An antibody Fv against a TusA family sulfurtransferase

A proline stands at the start of a helix, directly after a loop cysteine, and offers its rigid, nonpolar ring to an approaching partner. It is the landmark of this site on a sulfurtransferase TusA family protein from Pseudomonadota. Around it lie aliphatic side chains, a tryptophan and several charged residues.

Target sequence: METLDACGLLCPLPVIRTQDRMRALPPGSLLEVLATDPGVLEDIPAWCRVHGHEVVEAKENNDVVRVVVRKVHQSGANEEGR

Starting antibody Fv: VH: EVQLVESGAEVKKPGSSVKVSCKASGDTFSISIYSWVRQAPGQGLEWMGGIFLIIGKTNYAQKFQGRVTITADESTSTAYMELSSLRSEDTAVYYCARGSYSLEEEDEGFVPMYVWGQGTTVTVSS VL: QSALTQPASVSGSLGQSVTISCTGSSSNNIGGGFTSWYQQHPGKAPNLMIYDNTKAPGVSNRFSGSKSGNTASLTISGLQAEDEADYYCSSDESFTSLVFGGGTKLTVL

Modelled complex:
């Protein structure tokens, strides 16, 4: 499971970094996103809904947000296509 | 370079609504935050709200909650702001502005409200 | 009133430096926020000058921003005639609660 450390980053950077990292992952892969911006608890799950990916976990402990997402095989054509 | 082109000036009666469009050109629309800022004659800048397109999230200034609706149409690269229940105090120039991701290798990062539209004058009078 | 306090006007002579302040309130703290500065000439859209402590692309090195406590400052050195404009600070956390200062008119003497 790859980890993206987005701590100290504010909106929109955690979501942009998640999108960039997910492009490089094969379908079925897990990505752990760590952040300190509390908005990430809503923003990354929202990004997953738009792009058809699965949220496995989303929680906050001691001011650190942890979201685990699974890349679903739906082709990355939305960003690269017409 | 990226440009934001707003719709033309409007004259409205009190109690009606206005919808201002903001078309982005020469750009990838989806990785942006679009903001709406207004300025009444002789007054300062006032943020109305914005939309974070990558997730479709909208935020509104408390003063405009319930009267403003911000939307976007990715197929036409156009953001919209609709203000309802217009009053004479809503007479202003309405700007759209875009925060953009810097593509410079050394300065990669997000730049807030870097590109501005030309402004749309909305006049509310009976 | 504006949640961020700026002086209504400042002035300086050609070639001198001027500093414009922007002070938060108890309910709008600058210290934890993303602070930006905008220049606006009459009849034109605002132009981003500084975001956080970084100059926007294409902005002269004569412009610099700083922040200390609950006050942000814009300093313009080597004043030129074209620097005569209105200047606005803004504060934002995650682009969800942005607010502008009341604006400062800079006059170049």
């Amino acid at each position: 499971m790859e980890t993206l450390d987005a701590c100290g980053l504010l909106c929109p950077l955690p979501v942009i970094r998640t999108q960039d990292r997910m492009r490089a992952l094969p379908p079925g892969s897990l990505l752990e996103v760590l952040a300190t911006d509390p908005g990430v608890l809503e923003d990354i799950p929202a990004w997953c809904r738009v792009h058809g990916h699965e949220v496995v976990e989303a929680k906050e402990n001691n001011d650190v947000v942890r979201v685990v997402v699974r890349k679903v095989h739906q082709s990355g054509a939305n960003e690269e296509g017409r | 370079e990226v440009q934001l082109v707003e719709s033309g000036a409007e004259v409205k009666k009190p109690g009606s609504s206005v919808k201002v469009s903001c078309k982005a050109s020469g750009d990838t629309f989806s990785i942006s935050i679009y903001s709406w800022v207004r300025q009444a004659p002789g007054q300062g800048l006032e943020w109305m709200g914005g939309i974070f397109l990558i997730i479709g999230k909208t935020n509104y200034a408390q003063k405009f909650q319930g009267r403003v609706t911000i939307t976007a149409d990715e197929s036409t690269s156009t953001a919209y702001m609709e203000l309802s229940s217009l009053r004479s105090e809503d007479t202003a120039v309405y700007y759209c502005a875009r925060g953009s991701y810097s593509l410079e290798e050394e300065d990669e990062g997000f730049v807030p409200m870097y590109v501005w539209g030309q402004g749309t004058t909305v006049t509310v009078s009976s | 009133q504006s949640a961020l306090t700026q002086p209504a006007s400042v002035s300086g002579s050609l070639g001198q430096s001027v500093t414009i302040s922007c002070t938060g309130s108890s309910s709008n703290n600058i210290g934890g926020g993303f602070t930006s500065w905008y220049q606006q000439h009459p009849g034109k859209a605002p132009n981003l000058m500084i975001y956080d402590n970084t100059k926007a692309p294409g902005v002269s090195n004569r412009f610099s921003g700083s922040k200390s406590g609950n006050t942000a400052s814009l300093t313009i050195s080597g004043l030129q005639a074209e620097d005569e404009a209105d200047y606005y600070c803004s504060s934002d956390e995650s682009f969800t609660s942005l607010v502008f200062g009341g604006g400062t008119k800079l006059t170049v003497l």

All structures and binding outcomes described here are computed predictions, and none comes from an experiment. Antibody residues carry the prefix H: for the heavy chain or L: for the light chain, while target residues carry none. Numbering is sequential along each chain and follows no antibody convention.

In the starting model, H:I33, H:F52, H:F110 and L:F95 surround the proline, P12. H:I54 and H:I55 lie against W47 and its neighbors, and H:Y101 covers L13 and I16. H:K57 forms a salt bridge with D43, and L:S94 a hydrogen bond with D37.

Round 1 makes the mutation H:F52G in CDR-H2, and predicted affinity falls. The phenylalanine rests on C11, P12 and V15, whereas the glycine variant cannot be placed reliably on the target. Removing the ring probably leaves this nonpolar patch uncovered and loosens the loop.

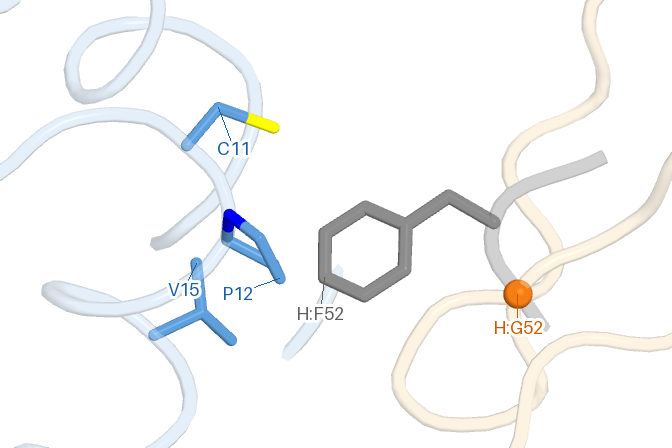
H:F52G beside C11, P12 and V15, with the old side chain in gray, the new residue in orange and target residues in blue. The close-ups each come from a single predicted structure, whose polar contacts are dashed; the description keeps to bonds found in a majority of the models.

Round 2 tries H:F52W, and predicted affinity is about unchanged. Tryptophan keeps the contacts with C11, P12 and V15 and reaches D43, while H:I54 loses touch with V15. The position seems to accept a larger aromatic ring without profiting from it, and the starting design remains the running best.

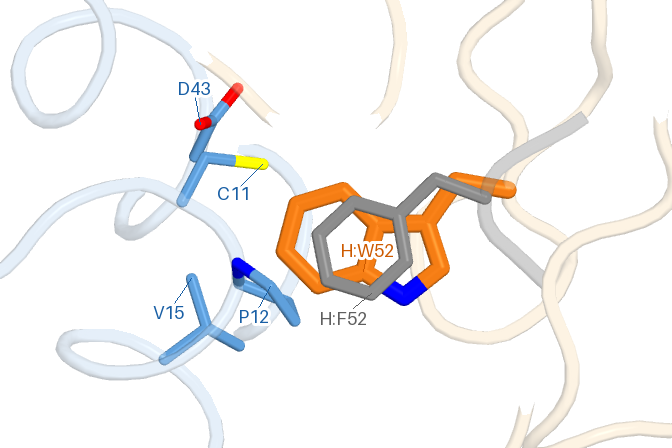
H:F52W with target residues C11, P12, V15 and D43.

Round 3 introduces L:S94N in CDR-L3, and the calculation shows no real preference. The hydrogen bond to D37 gives way to glancing contact with L10 and C11. The antibody shifts, so that H:S30 hydrogen bonds to Q19, H:I54 meets I16, H:I55 exchanges A46 for V15, and L:F95 leaves C11. These gains and losses may cancel, and the mutation is not kept.

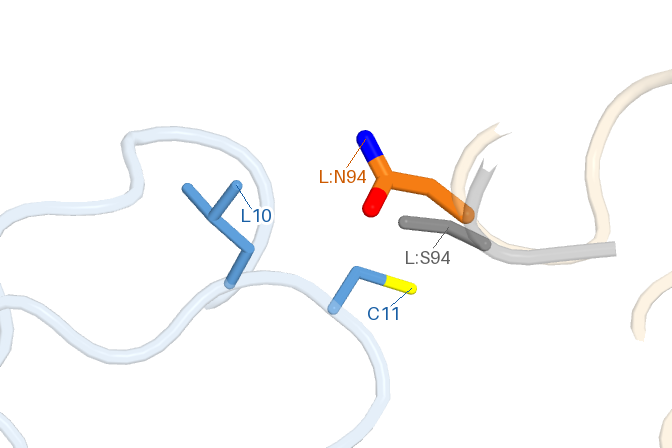
L:S94N near L10 and C11, with the old binder laid onto the new pose.

Round 4 combines H:F52W with H:I54F, and the variant is expected to be a weaker binder. H:I54 originally fits against V15, Q19 and W47, but with both residues enlarged no dependable pose emerges. Since the tryptophan alone is tolerated, the likely trouble is the added phenylalanine, either in itself or through crowding of two rings in one loop.

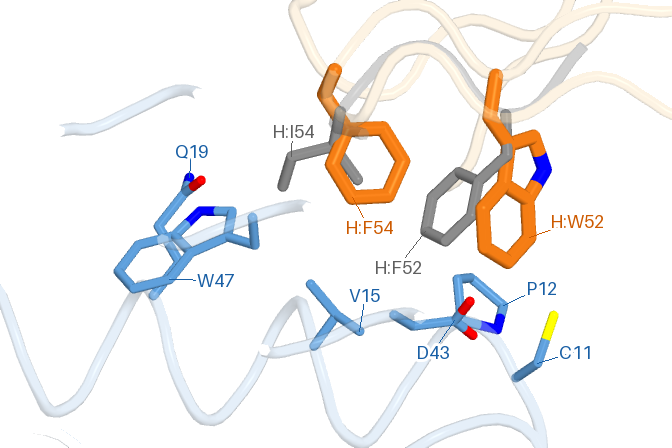
H:I54F and H:F52W with C11, P12, V15, Q19, D43 and W47.

Round 5 tests L:S94F, which is about level with the running best by the score. The ring settles against C11 and P12 in place of the serine's bond to D37, and the salt bridge from H:K57 to D43 disappears. Nonpolar contact appears to be bought at the price of polar contact, and serine stays.

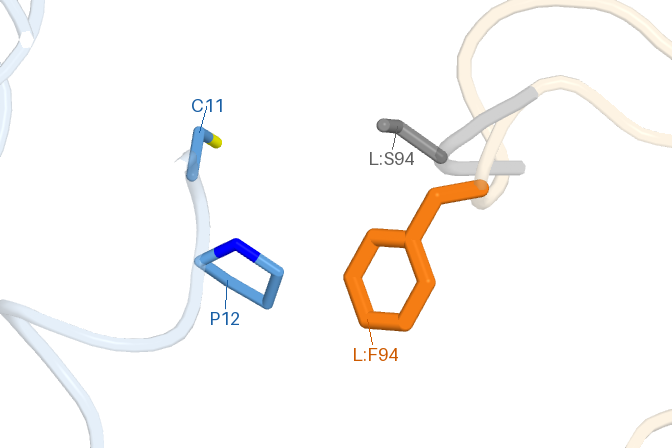
L:S94F near C11 and P12, with the old binder laid onto the new pose.

Round 6 makes L:D92Y, also in CDR-L3, and the design is predicted to bind more tightly. Aspartate has no stable contact with the target, whereas tyrosine hydrogen bonds to the backbone of C11. The longer side chain plausibly spans a gap that aspartate cannot, and it also removes a charge near a largely nonpolar loop. This variant becomes the running best.

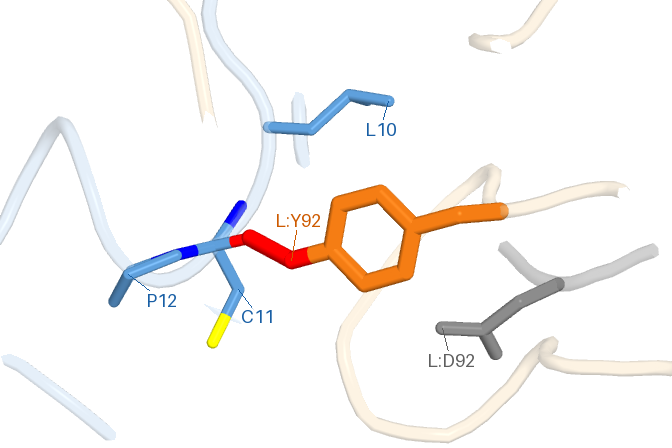
L:D92Y with target residues L10, C11 and P12.

Round 7 pairs H:K57V in CDR-H2 with H:Y101M in CDR-H3, and predicted affinity falls sharply. In the running best, the lysine pairs with D43 and the tyrosine lies on I16. Valine cannot form a salt bridge and methionine lacks a flat ring, so either loss could matter, but the variant yields no trustworthy pose to inspect.

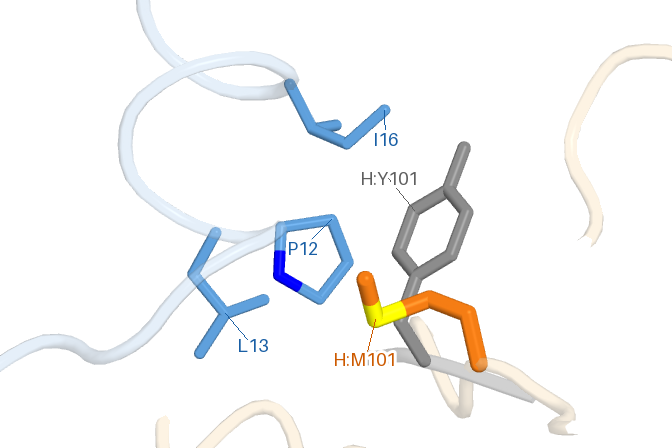
H:Y101M with target residues P12, L13 and I16.

Round 8 brings H:I54L, H:E108P and L:F95S together, and the set is disfavored by the calculation. H:L54 trades W47 for I16, Q19 and a backbone hydrogen bond to the target's H51. In CDR-H3, H:P108 still touches L9 but lacks the glutamate's salt bridge to R17. L:S95 only grazes C11 and D37, where phenylalanine sat against C11, and L:Y92 loses its hydrogen bond. The cost cannot be assigned to any one mutation.

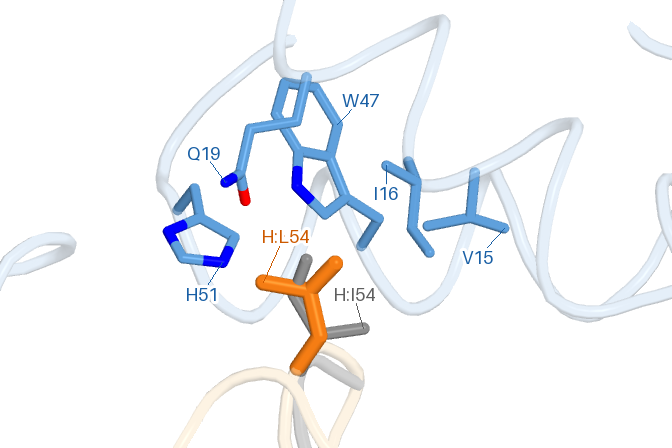
H:I54L with target residues V15, I16, Q19, W47 and H51.

Round 9 combines H:F52K with H:I54L, and the variant is predicted to bind much more weakly. The original residues cover C11, P12, V15 and W47, and no reliable arrangement is found for their replacements. A charged lysine on the nonpolar patch is a reasonable suspect, given the glycine result, although the leucine may contribute.

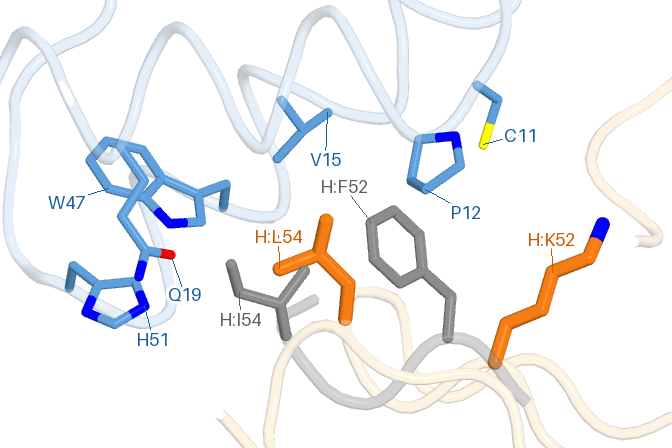
H:I54L and H:F52K with target residues C11, P12, V15, Q19, W47 and H51.

Round 10 joins H:I33F in CDR-H1 to L:Y92M, and the result is inferior by the score. The pose moves, and neither new residue holds a lasting contact. Both the isoleucine's fit against P12 and the tyrosine's bond to C11 are gone. Methionine has no hydroxyl to offer, and phenylalanine may be too bulky beside the proline, but these effects are not separated.

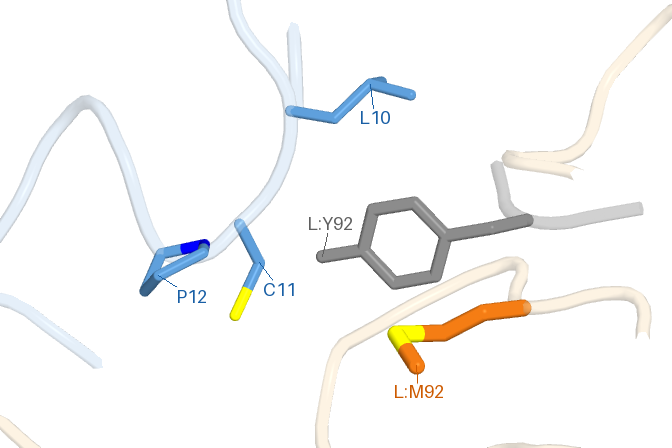
L:Y92M with target residues L10, C11 and P12.

Round 11 alters CDR-H3 with H:L103W, H:E108Y and H:F110L, and predicted affinity drops. H:L103 lies against I16 and R17, while its replacement meets I16 and D20. H:Y108 keeps L9 but forfeits the salt bridge to R17. H:L110 stays on P12, which H:Y101 now also touches. The R17 pairing is lost here as in round 8, which suggests that it is useful, though neither round isolates it.

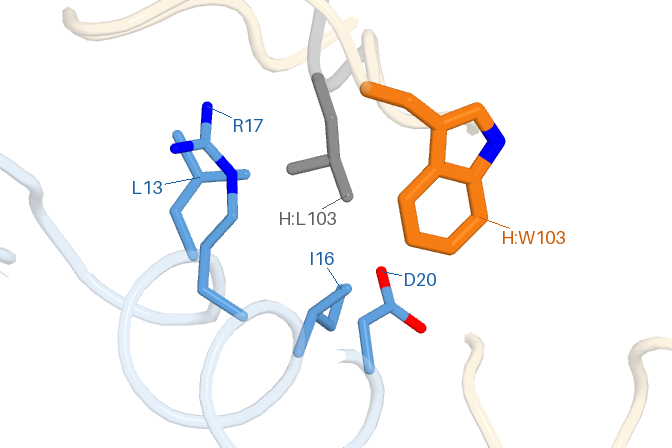
H:L103W with target residues L13, I16, R17 and D20.

Round 12 makes H:I31T in CDR-H1 and H:G56D in CDR-H2, and the pair is favored by the calculation. Threonine merely brushes Q19, as isoleucine does, and neither H:G56 nor H:D56 has a steady partner on the target. The contacts do not explain the gain. Both mutations join L:D92Y in the running best.

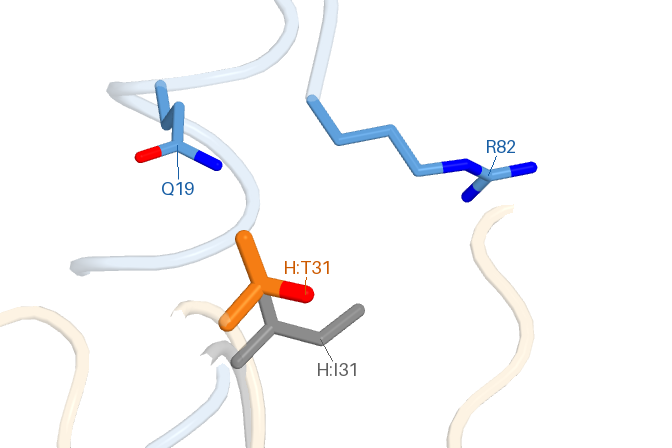
H:I31T with target residues Q19 and R82.

Round 13 introduces H:F110Y and H:V111F in CDR-H3 with L:T96L in CDR-L3, and predicted affinity rises. H:Y110 keeps P12 and extends to L13, while the other two positions have no stable target contact before or after. Elsewhere, H:F52 leaves C11, L:Y92 loses its hydrogen bond, and the framework residue H:E74 comes near the like charge of E80. Wider coverage of the helix or better internal support of the loops may outweigh these apparent costs. All three mutations are carried forward, with their separate shares unknown.

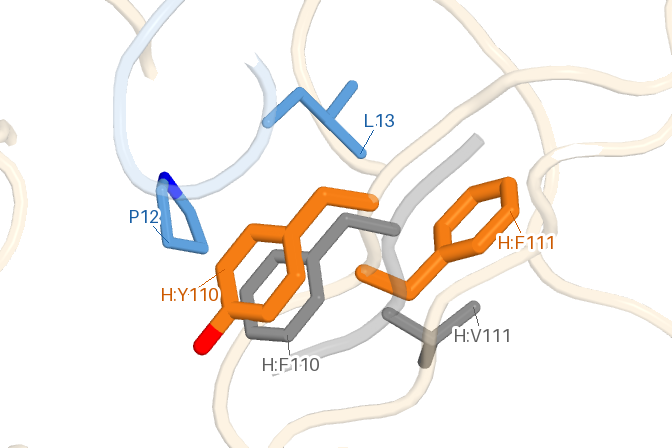
H:F110Y and H:V111F with target residues P12 and L13.

Round 14 couples H:Y101H with the reversion H:Y110F, and the design is expected to be a far weaker binder. Histidine scarcely reaches I16, on which tyrosine rests, and H:L103 loses I16 and D20. H:F110 retains P12 and L13 and adds I16, and H:F52 regains C11. The contact losses point toward the histidine and poorer coverage around I16, but the reversion cannot be excluded.

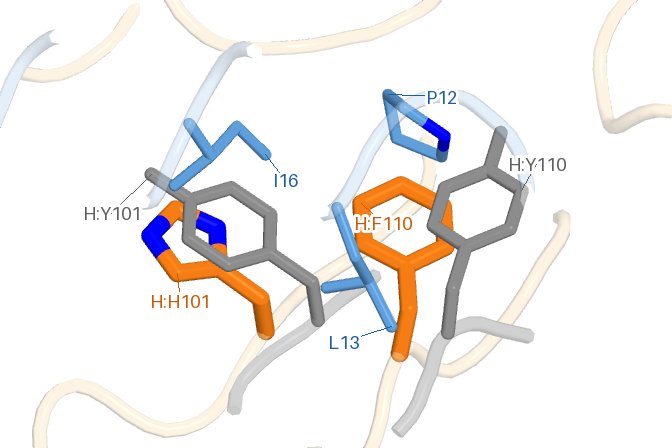
H:Y110F and H:Y101H with target residues P12, L13 and I16.

Round 15 tests H:L103E with L:S94N, and the variant is predicted to bind more weakly. Leucine lies against I16 and D20, whereas glutamate finds no lasting contact, and the light chain position has none with either residue. H:E108 leaves L9. A new salt bridge from H:K57 to E42, contact between H:Y101 and L13, and separation of H:E74 from E80 evidently fail to compensate.

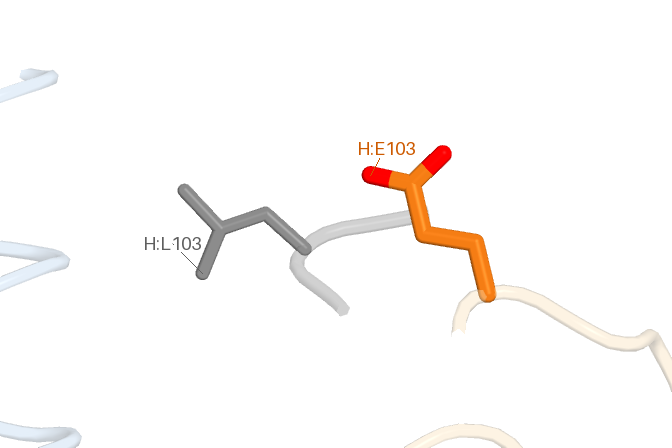
H:L103E with the old binder laid onto the new pose and no target residue close enough to draw.

Round 16 applies H:L103E alone to the running best, and predicted affinity falls steeply. The contacts with I16 and D20 again vanish, the pose shifts, H:E108 leaves L9, and H:E74 moves away from E80. A carboxylate is probably a poor neighbor both for nonpolar I16 and for acidic D20. Why the penalty is smaller alongside L:S94N is unclear, since that asparagine makes no steady contact itself.

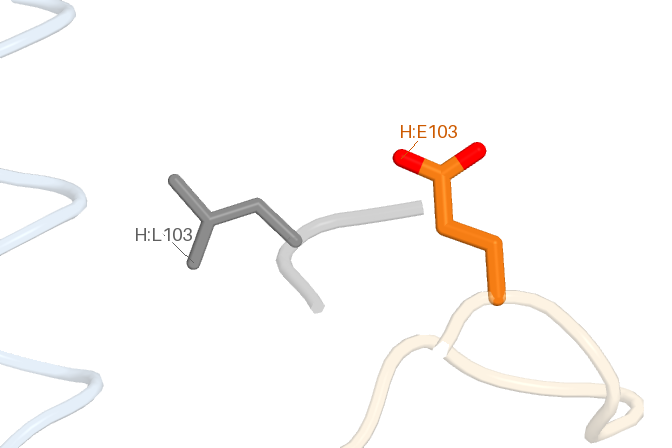
H:L103E as a single mutation, with the old binder overlaid on the new pose and no target residue near enough to show.

The best design overall is that of round 13, which carries H:I31T, H:G56D, H:F110Y, H:V111F, L:D92Y and L:T96L. It is far superior to the starting design by the score, and its interface is predicted with moderate confidence.

Final sequence: VH: EVQLVESGAEVKKPGSSVKVSCKASGDTFSTSIYSWVRQAPGQGLEWMGGIFLIIDKTNYAQKFQGRVTITADESTSTAYMELSSLRSEDTAVYYCARGSYSLEEEDEGYFPMYVWGQGTTVTVSS VL: QSALTQPASVSGSLGQSVTISCTGSSSNNIGGGFTSWYQQHPGKAPNLMIYDNTKAPGVSNRFSGSKSGNTASLTISGLQAEDEADYYCSSYESFLSLVFGGGTKLTVL

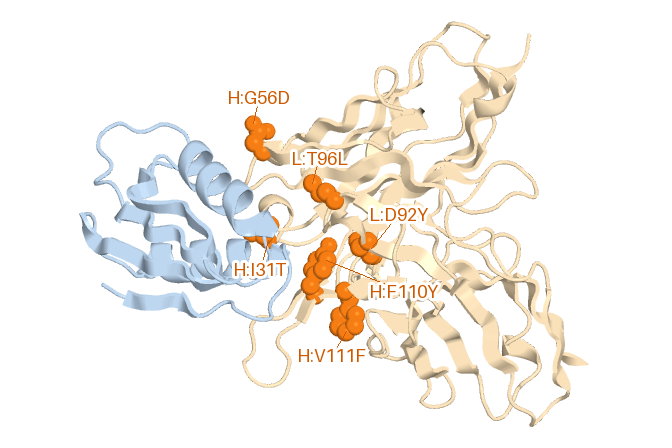
The whole final complex, with the target in pale blue, the binder in pale orange and side chains that differ from the start as orange spheres.

The predictions favor a binder that encloses P12 in nonpolar and aromatic side chains, here H:I33, H:F52, H:Y110 and L:F95, with L:F34 on nearby L10. At H:52, phenylalanine and tryptophan fare about equally. H:I54 and H:I55 supply branched aliphatic surface against W47, while the ring of H:Y101 and the leucine at H:103 cover I16. Complementary charges complete the modelled interface, H:K57 with D43 and H:E108 with R17. Tyrosine is favored over aspartate at L:92, although its hydrogen bond does not persist in the final model, and the other retained mutations are supported only as groups.

The clearest things to avoid, by the calculation, are glycine at H:52 and glutamate at H:103. Combined mutations also caution against a charge at H:52, extra bulk at H:33 or H:54, replacing the tyrosine at H:101, and removing the charge of H:K57 or H:E108. The computed preference is for a closely fitted nonpolar cover over P12, V15 and I16, with charged side chains placed where the target offers an opposite charge.